The target is an HMA domain-containing protein from Marinomonas.

Target sequence: MNLAFCHTVRLKFKQISSVDESLVMACLGQLEYVDRIHFESKKSIISFRYDASQLELDIVIDVLDALGIRLYRDSYWWRCKLAFVYYLERNIRSNARHVPHCCGKPPNGLRR

Starting nanobody (VHH), numbered sequentially rather than by an antibody scheme: EVQLVESGGGLVQAGGSLRLSCVASGIISKMYLSAWYRQPPGNERDWVATIVGTRTAAADSVKGRFTVSRDNAKNTLYLQMNSLEPEDTATYYCWDQPNRIWGQGTLVTVSS

Here is the predicted structure of the unmutated complex.
Amino acid sequence: MNLAFCHTVRLKFKQISSVDESLVMACLGQLEYVDRIHFESKKSIISFRYDASQLELDIVIDVLDALGIRLYRDSYWWRCKLAFVYYLERNIRSNARHVPHCCGKPPNGLRR
Amino acid sequence: EVQLVESGGGLVQAGGSLRLSCVASGIISKMYLSAWYRQPPGNERDWVATIVGTRTAAADSVKGRFTVSRDNAKNTLYLQMNSLEPEDTATYYCWDQPNRIWGQGTLVTVSS
């Protein structure tokens, strides 16, 4: 895991209160390039750090969805924050490849 | 090319049992985190149950009645459904995280 390409995210989810936290930790722990996983169960927030050059946020989101934990998208703030996380991921990945690119190349597939 | 094919769906009386199978072919990555989802008529797709390694989790609505398992030698995911209720009527889909692929679905109808 290269710390130069890591970023920490704090995202809100639905239906977190009925989740087996130890199972979530085990599932996310099987993913390489993810660490510092923290649950704020009262706020339905999951925080983690990942190496954006090696792992896509969508993979983490898909794992959580398969555990019954869906992203919260009901407020403007959380939608904007999610969009910003994807934007940073895209920039980090471009820098890691050292590929010249136009700034702001939009990520397709923000929606599932 | 990777494919997931569900089978075993059909008509069953309430209180009955049914075993669904999901056969993976052409897989590049070994199955590890796999899930069953279902889509009731006219409703959104809902998470049902997940297997990760040897550990499992299930939605509260099916906990104790449905059991997910996997045979890695056959690349097959199973869903054993017991004590079926009319509310379990849906098209059931399998999903595999490492290969990031969905099956095409198998219909389960539970009559009263």
């Amino acid at each position: 895991m290269n710390l130069a390409f890591c970023h920490t995210v704090r995202l809100k989810f639905k239906q977190i209160s009925s989740v087996d936290e130890s199972l979530v930790m085990a599932c996310l722990g099987q993913l390489e390039y993810v660490d510092r996983i923290h649950f704020e169960s009262k706020k339905s927030i999951i925080s983690f750090r990942y190496d954006a050059s090696q792992l896509e946020l969508d993979i983490v989101i898909d794992v959580l969805d398969a555990l019954g934990i869906r992203l919260y998208r009901d407020s403007y703030w959380w939608r904007c924050k999610l969009a910003f996380v994807y934007y940073l991921e895209r920039n980090i990945r471009s820098n890691a490849r050292h590929v010249p690119h136009c700034c702001g190349k939009p990520p397709n597939g923000l929606r599932r | 090319e990777v494919q997931l094919v569900e089978s075993g769906g059909g008509l069953v009386q309430a209180g009955g049992s049914l075993r669904l199978s999901c056969v993976a072919s052409g897989i590049i990555s070994k199955m590890y985190l796999s899930a069953w989802y279902r889509q009731p008529p006219g409703n959104e797709r809902d998470w049902v149950a997940t297997i990760v390694g040897t550990r499992t989790a299930a939605a509260d609505s099916v906990k104790g009645r449905f059991t997910v398992s996997r045979d890695n030698a056959k690349n097959t995911l199973y869903l054993q459904m017991n004590s079926l209720e009319p509310e379990d009527t849906a098209t059931y889909y399998c999903w595999d995280q490492p290969n990031r692929i969905w099956g095409q679905g198998t219909l389960v109808t539970v009559s009263s």

Every structure and outcome here comes from comparing computer predictions of the complex, and none was measured.

Problem 1. If R55M+R100K went into the binder, would the modelled complex be more or less stable?

Solution. Far less stable, so the starting design remains the incumbent, the best so far. Binder R55, in CDR2, hydrogen-bonds to target S22 and rests against L23. Binder R100, in CDR3, forms a salt bridge with target E56 and touches I59. The double mutant cannot be placed reliably on the target. Lysine keeps a positive charge while methionine gives up arginine's polar tip, but this step cannot separate their effects.

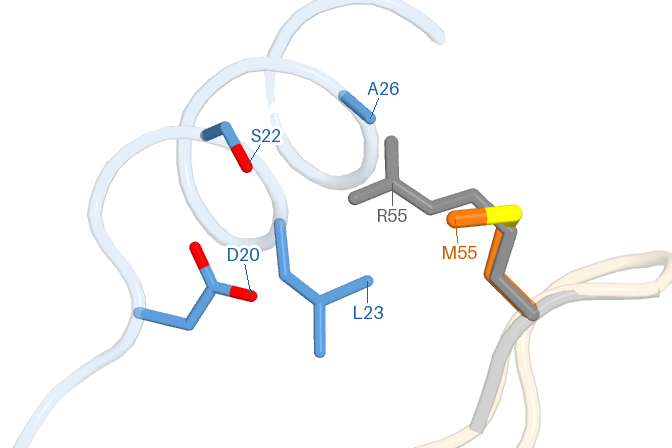
R55M overlaid on the earlier pose, with the old side chain gray, the new one orange and target D20, S22, L23 and A26 blue. Each close-up shows one of several predicted models, with close polar atoms joined by dashes; the discussion ignores those that don't recur across predictions.

Problem 2. Predict the consequence of A57K for target engagement.

Solution. Probably weaker engagement, so A57 stays. This CDR2 alanine only grazes target L23, and lysine brushes target V19, D20 and L67 without forming a salt bridge. Elsewhere, binder D46 gains one with target R70. A long charged chain may be costly beside hydrophobic residues when it finds no firm partner.

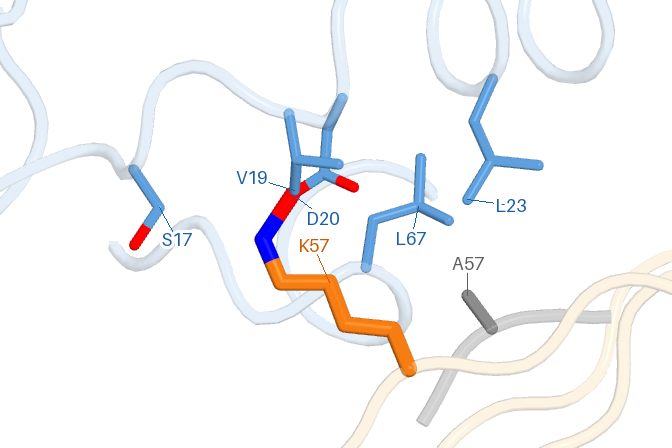
A57K with target V19, D20, L23 and L67.

Problem 3. Does W95K help or hurt predicted binding?

Solution. It hurts badly and is dropped. Binder W95, in CDR3, lies against target D62 and A66, and with lysine no dependable binding arrangement emerges. Although lysine could in principle pair with the aspartate, the broad aromatic ring seems more useful, whether for covering the target or supporting the binder's own structure.

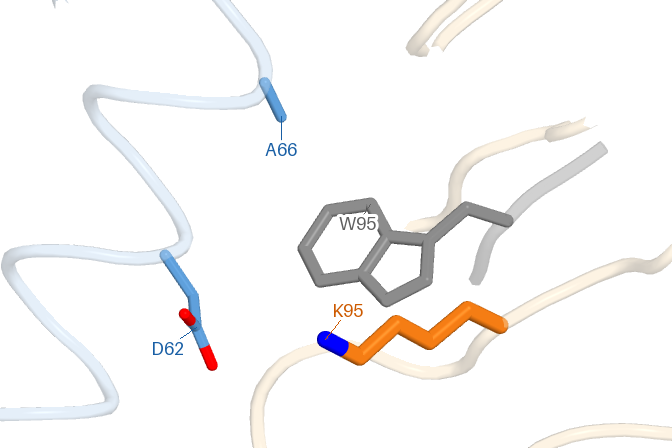
W95K with target D62 and A66.

Problem 4. Identify the impact of L33G on binding strength.

Solution. Predicted strength decreases sharply, and L33 stays. This CDR1 leucine makes a hydrophobic contact with target V63, whereas the glycine variant has no convincing fit. Glycine removes the side chain and loosens the backbone, and either could account for the loss.

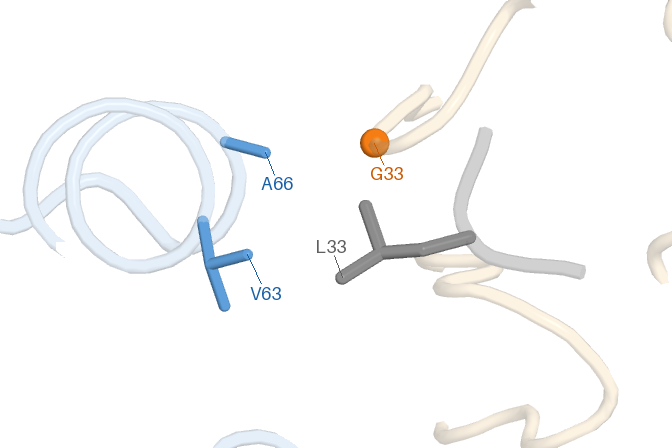
L33G with target V63 and A66.

Problem 5. With S29E in the binder, would the complex be more or less stable?

Solution. About equally stable in the prediction, so the incumbent stands. Neither serine nor glutamate at this CDR1 position keeps in contact with the target. In the framework, binder Y37 gains packing against target D65 and binder D46 gains a salt bridge with target R70, without a net benefit.

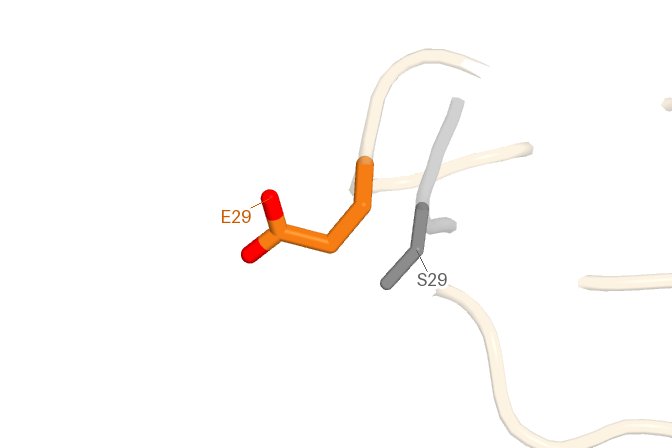
S29E, with no target residue near enough to draw.

Problem 6. What would G53D do to target engagement?

Solution. Probably strengthen it, and G53D joins the incumbent. Neither residue at this CDR2 position has a lasting target contact, so the contacts do not explain the gain. An effect on loop shape or overall charge is possible.

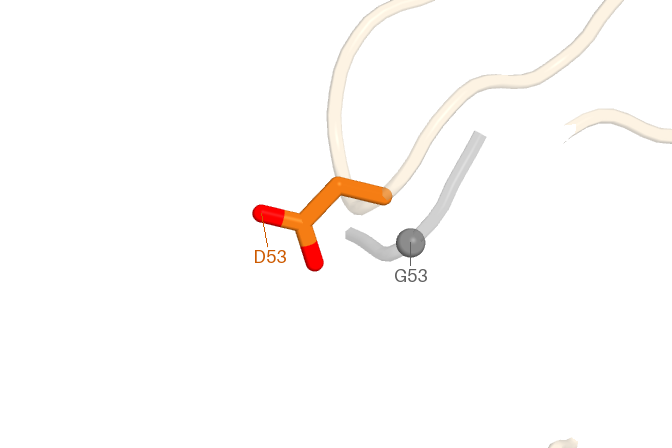
G53D, with no target residue near enough to draw.

Problem 7. Is R55F expected to help or hurt?

Solution. It is expected to hurt greatly, so R55 stays. In the current incumbent, this arginine forms a salt bridge with target D20 as well as contacting S22 and L23. The phenylalanine variant cannot be positioned with confidence. Its ring could cover a leucine but supplies neither charge nor hydrogen-bond donors, which suggests that packing alone is insufficient here.

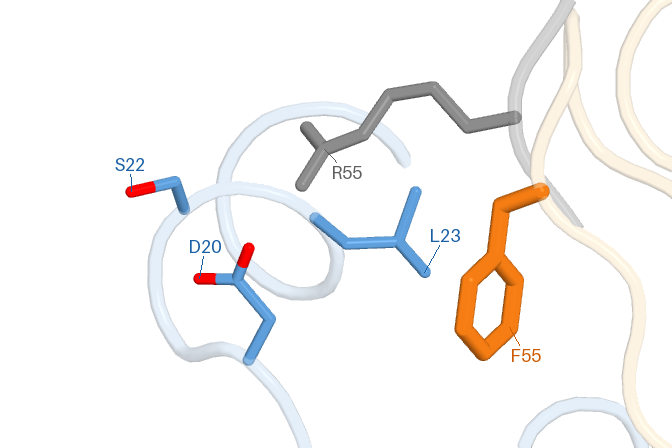
R55F with target D20, S22 and L23.

Problem 8. How does T50L affect binding strength?

Solution. Computed strength falls steeply, and T50 is kept. This CDR2 threonine sits against target A66 and hydrogen-bonds to its backbone. With leucine, the model finds no reliable complex. Leucine lacks the hydroxyl and is larger, so it may both remove the bond and crowd a close fit.

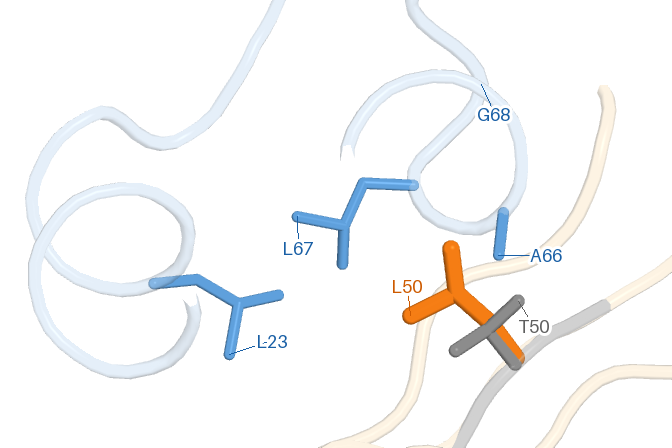
T50L overlaid on the earlier pose, with target L23, A66, L67 and G68.

Problem 9. Would N99Y make the modelled complex more or less stable?

Solution. About equally stable, and N99 stays. Neither asparagine nor tyrosine at this CDR3 position engages the target consistently, so the added ring presumably has nothing to lean on.

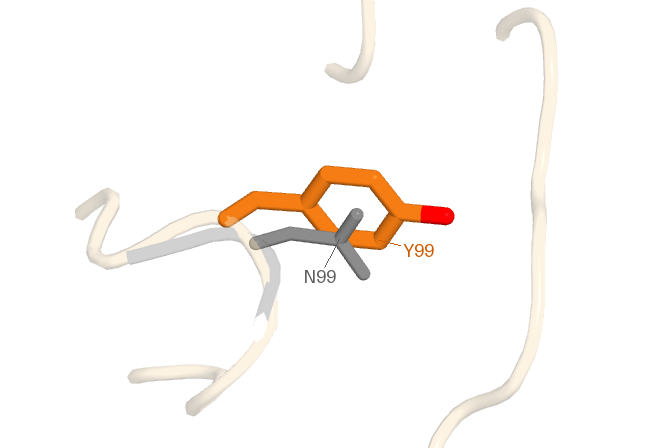
N99Y, with no target residue near enough to draw.

Problem 10. Predict the consequence of Y32F+V52A for target engagement.

Solution. Probably no change, and the pair is not adopted. In CDR1, binder F32 lies against target C27 and Q30 just as Y32 does, suggesting that the ring provides this contact. In CDR2, binder V52 nestles against target L23 and C27, which alanine hardly reaches. Both mutations may be harmless, or their effects may cancel.

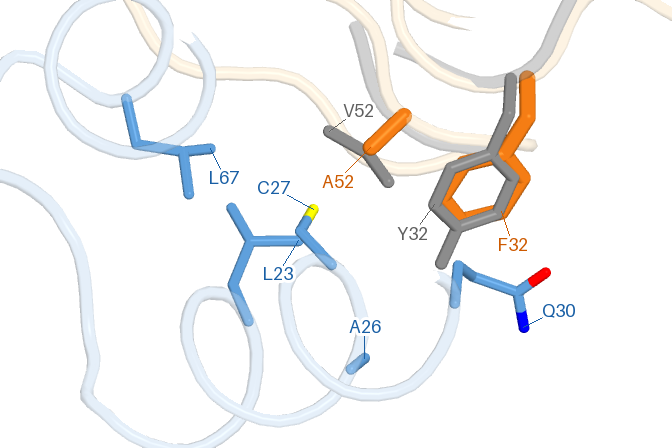
Y32F+V52A with target L23, A26, C27, Q30 and L67.

Problem 11. Does Q97E help or hurt predicted binding?

Solution. It helps, and Q97E joins G53D in the incumbent. Glutamine and glutamate at this CDR3 position both rest on target V63, and no new salt bridge appears. Their similar shapes point to an effect of charge, but the contacts leave the gain unexplained.

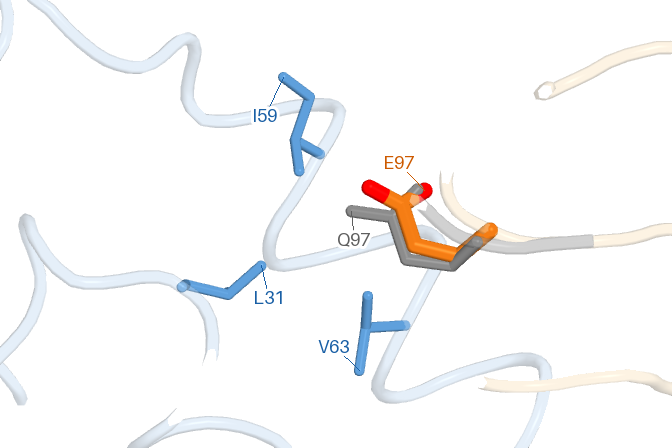
Q97E with target L31, I59 and V63.

Problem 12. Identify the impact of R55K on binding strength.

Solution. Predicted strength decreases, so arginine remains. Lysine preserves the salt bridge with target D20 and the packing against L23, but loses the hydrogen bond to S22. Positive charge appears to do only part of the job, since arginine's branched tip can serve both polar partners at once.

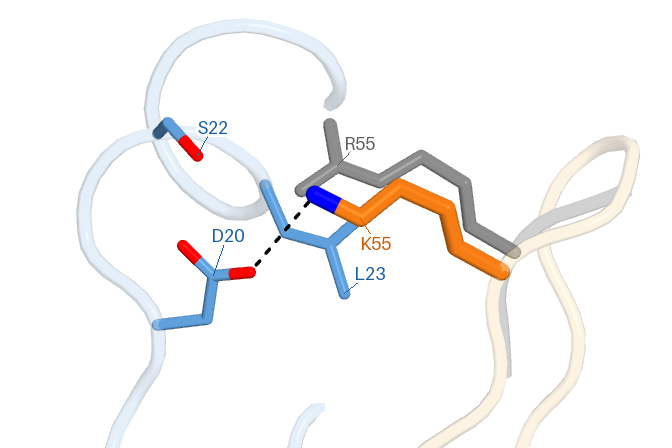
R55K with target D20, S22 and L23.

Problem 13. If R55N went into the binder, would the complex be more or less stable?

Solution. Far less stable, as modelled, and the incumbent stands. The arginine's contacts with target D20, S22 and L23 give way to an uncertain placement of the whole binder. Asparagine can form hydrogen bonds, but it is neutral and probably too short to substitute.

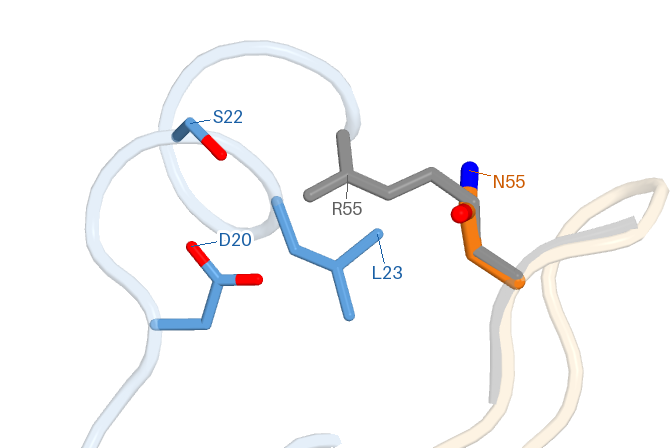
R55N overlaid on the earlier pose, with target D20, S22 and L23.

Problem 14. What would V52L do to target engagement?

Solution. Probably weaken it, so it is set aside. Leucine meets target L23 and C27, as valine does. Binder T50 gains packing against target A66, while binder L33 loses its contact with target L67. The extra bulk may shift its neighbours without improving its own fit.

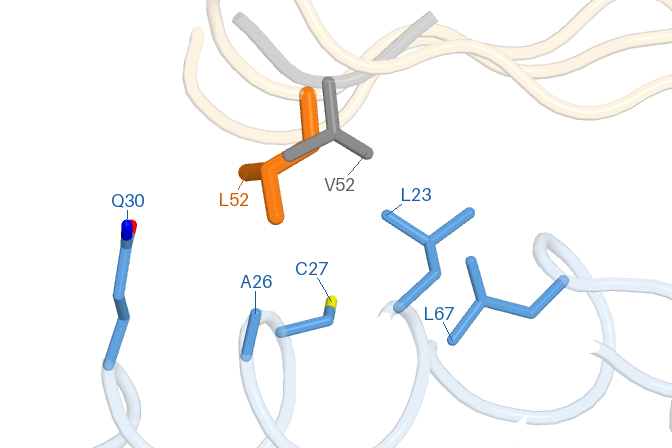
V52L with target L23, A26, C27, Q30 and L67.

Problem 15. Is E97V expected to help or hurt?

Solution. It is expected to hurt severely, and E97 stays. Valine keeps the contact with target V63 and adds D62. Binder T50 also gains packing against target A66, and binder R100 a salt bridge with target E56. However, binder Y32 parts from target C27, binder W95 parts from target A66, and the backbone hydrogen bond between binder R45 and target R70 disappears. Losing glutamate's charge, or adding a branched hydrophobic group, may reseat the binder unfavorably.

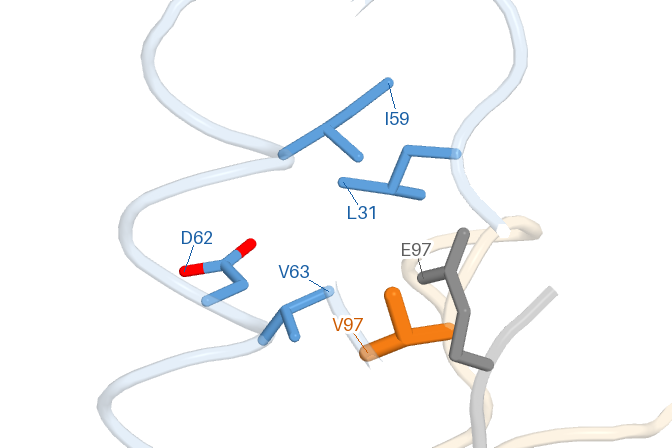
E97V with target L31, I59, D62 and V63.

Problem 16. How does Y32F+L33D affect binding strength?

Solution. Computed strength drops greatly, and neither mutation is kept. In the incumbent, binder Y32 touches target C27 and Q30, and binder L33 touches target C27 and L67. The variant has no trustworthy placement. Putting a charge against this hydrophobic patch is the likelier cause, given that Y32F is tolerated in step 10, though L33D is not tested alone.

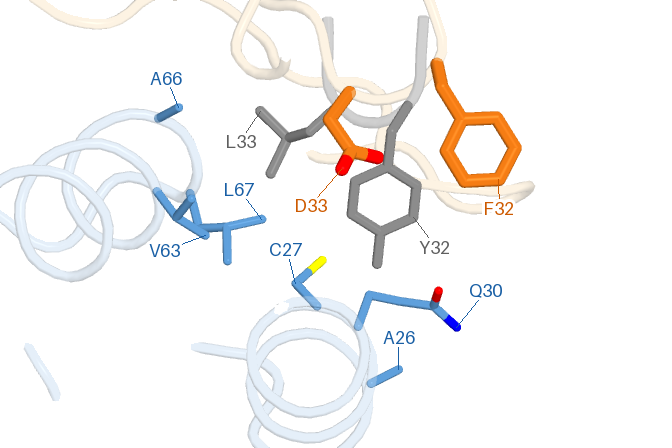
Y32F+L33D overlaid on the earlier pose, with target C27, Q30, V63 and L67.

Problem 17. Would V52A+P98E make the modelled complex more or less stable?

Solution. More stable, and both mutations enter the incumbent. Binder A52 only skims target L23 and C27, where valine packs, and CDR3 position 98 has no persistent contact before or after. Binder T50 gains packing against target A66, and binder E97 against target D62. Meanwhile, binder W95 loses its packing against target D62 and A66, and binder R100 against target I59. The interface seems to settle differently, but neither mutation can be credited alone.

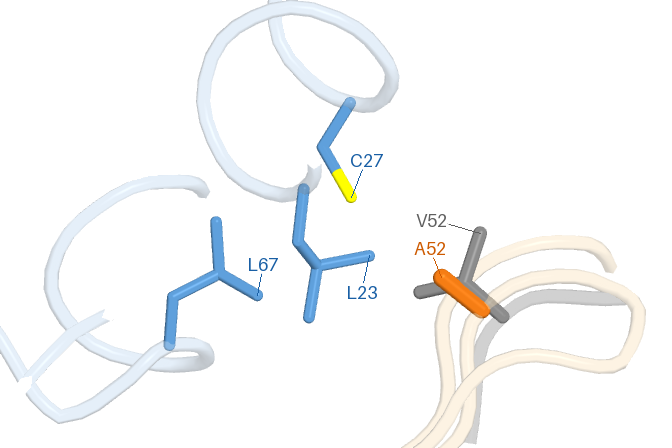
V52A with target L23, C27 and L67.

Problem 18. Predict the consequence of L33V for target engagement.

Solution. Probably much weaker engagement, so L33 stays. Both side chains touch target C27, and the contacts do not explain so large a loss. Valine is shorter and branches nearer the backbone, so leucine's reach and shape may matter as well as its hydrophobicity.

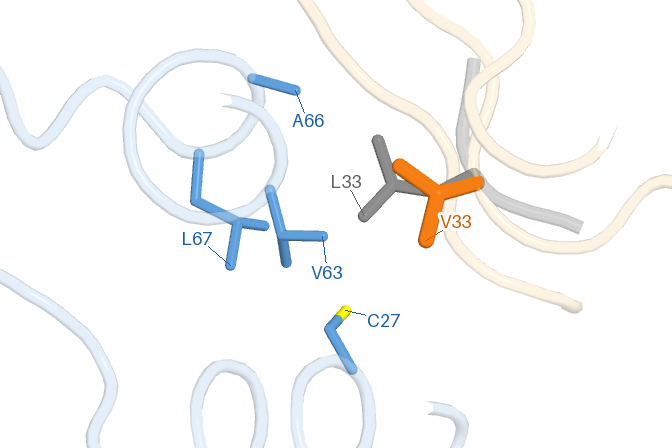
L33V with target C27, V63, A66 and L67.

Problem 19. Does A52L+T56K help or hurt predicted binding?

Solution. It hurts greatly, and the incumbent stands. Binder L52 restores packing against target L23 and C27, but binder Y32 loses its hold on target C27. Also in CDR2, T56 lightly touches target L23, whereas K56 finds no regular partner. Crowding by leucine would agree with step 14, although the lysine may contribute too.

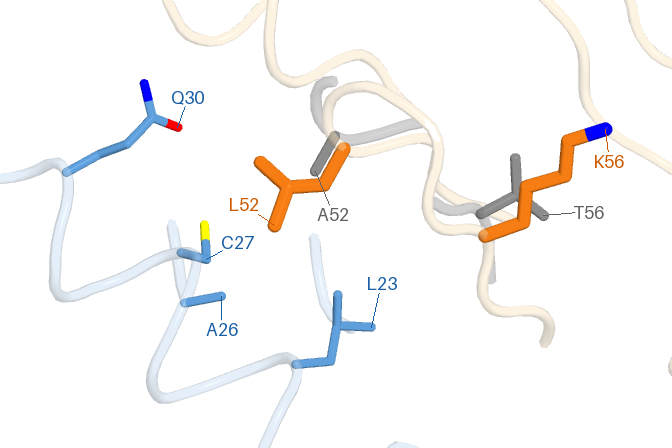
A52L+T56K with target L23, A26, C27 and Q30.

The best design overall carries V52A+G53D+Q97E+P98E. It is predicted to bind far better than the start, and its interface is modelled with confidence.

Final sequence: EVQLVESGGGLVQAGGSLRLSCVASGIISKMYLSAWYRQPPGNERDWVATIADTRTAAADSVKGRFTVSRDNAKNTLYLQMNSLEPEDTATYYCWDEENRIWGQGTLVTVSS

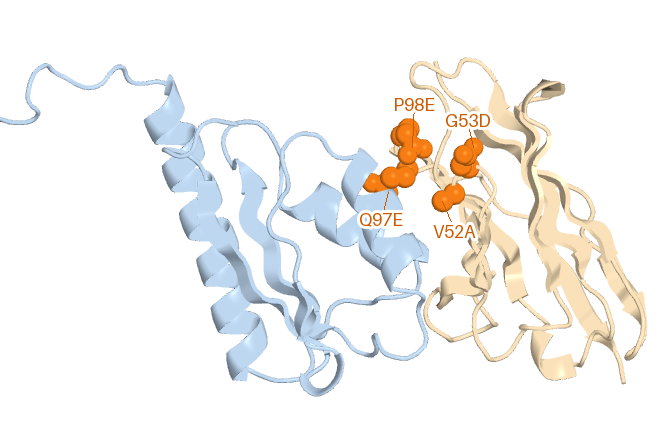
The final complex, with the target pale blue, the binder pale orange and the side chains that differ from the start as orange spheres.

For this largely helical site, the predictions favor arginine at binder position 55, where it joins target D20, S22 and L23. They also favor leucine at binder position 33 and are consistent with an aromatic ring at 32, both against target C27. A small hydroxyl-bearing side chain suits binder position 50, beside the backbone of target A66.

The framework carries part of the modelled interface too, although no step mutates it. Binder Y37 hydrogen-bonds to target D65 and A66, while binder W47 bonds to the backbone of target A66 and covers A66 through G68. Binder R45 and D46 hold target R70 through a backbone hydrogen bond and a salt bridge, respectively. In CDR3, the favored design sets E97 against target D62 and V63, and pairs binder R100 with target D62.

Every improving step adds an acidic residue, at binder position 53, 97 or 98, yet none of these forms a salt bridge with the target and S29E makes no clear difference, so placement seems to matter. The predictions favor keeping binder position 52 small, and avoiding lysine at 57 or 95, leucine at 50, valine at 97, and any of the tested replacements for L33 or R55.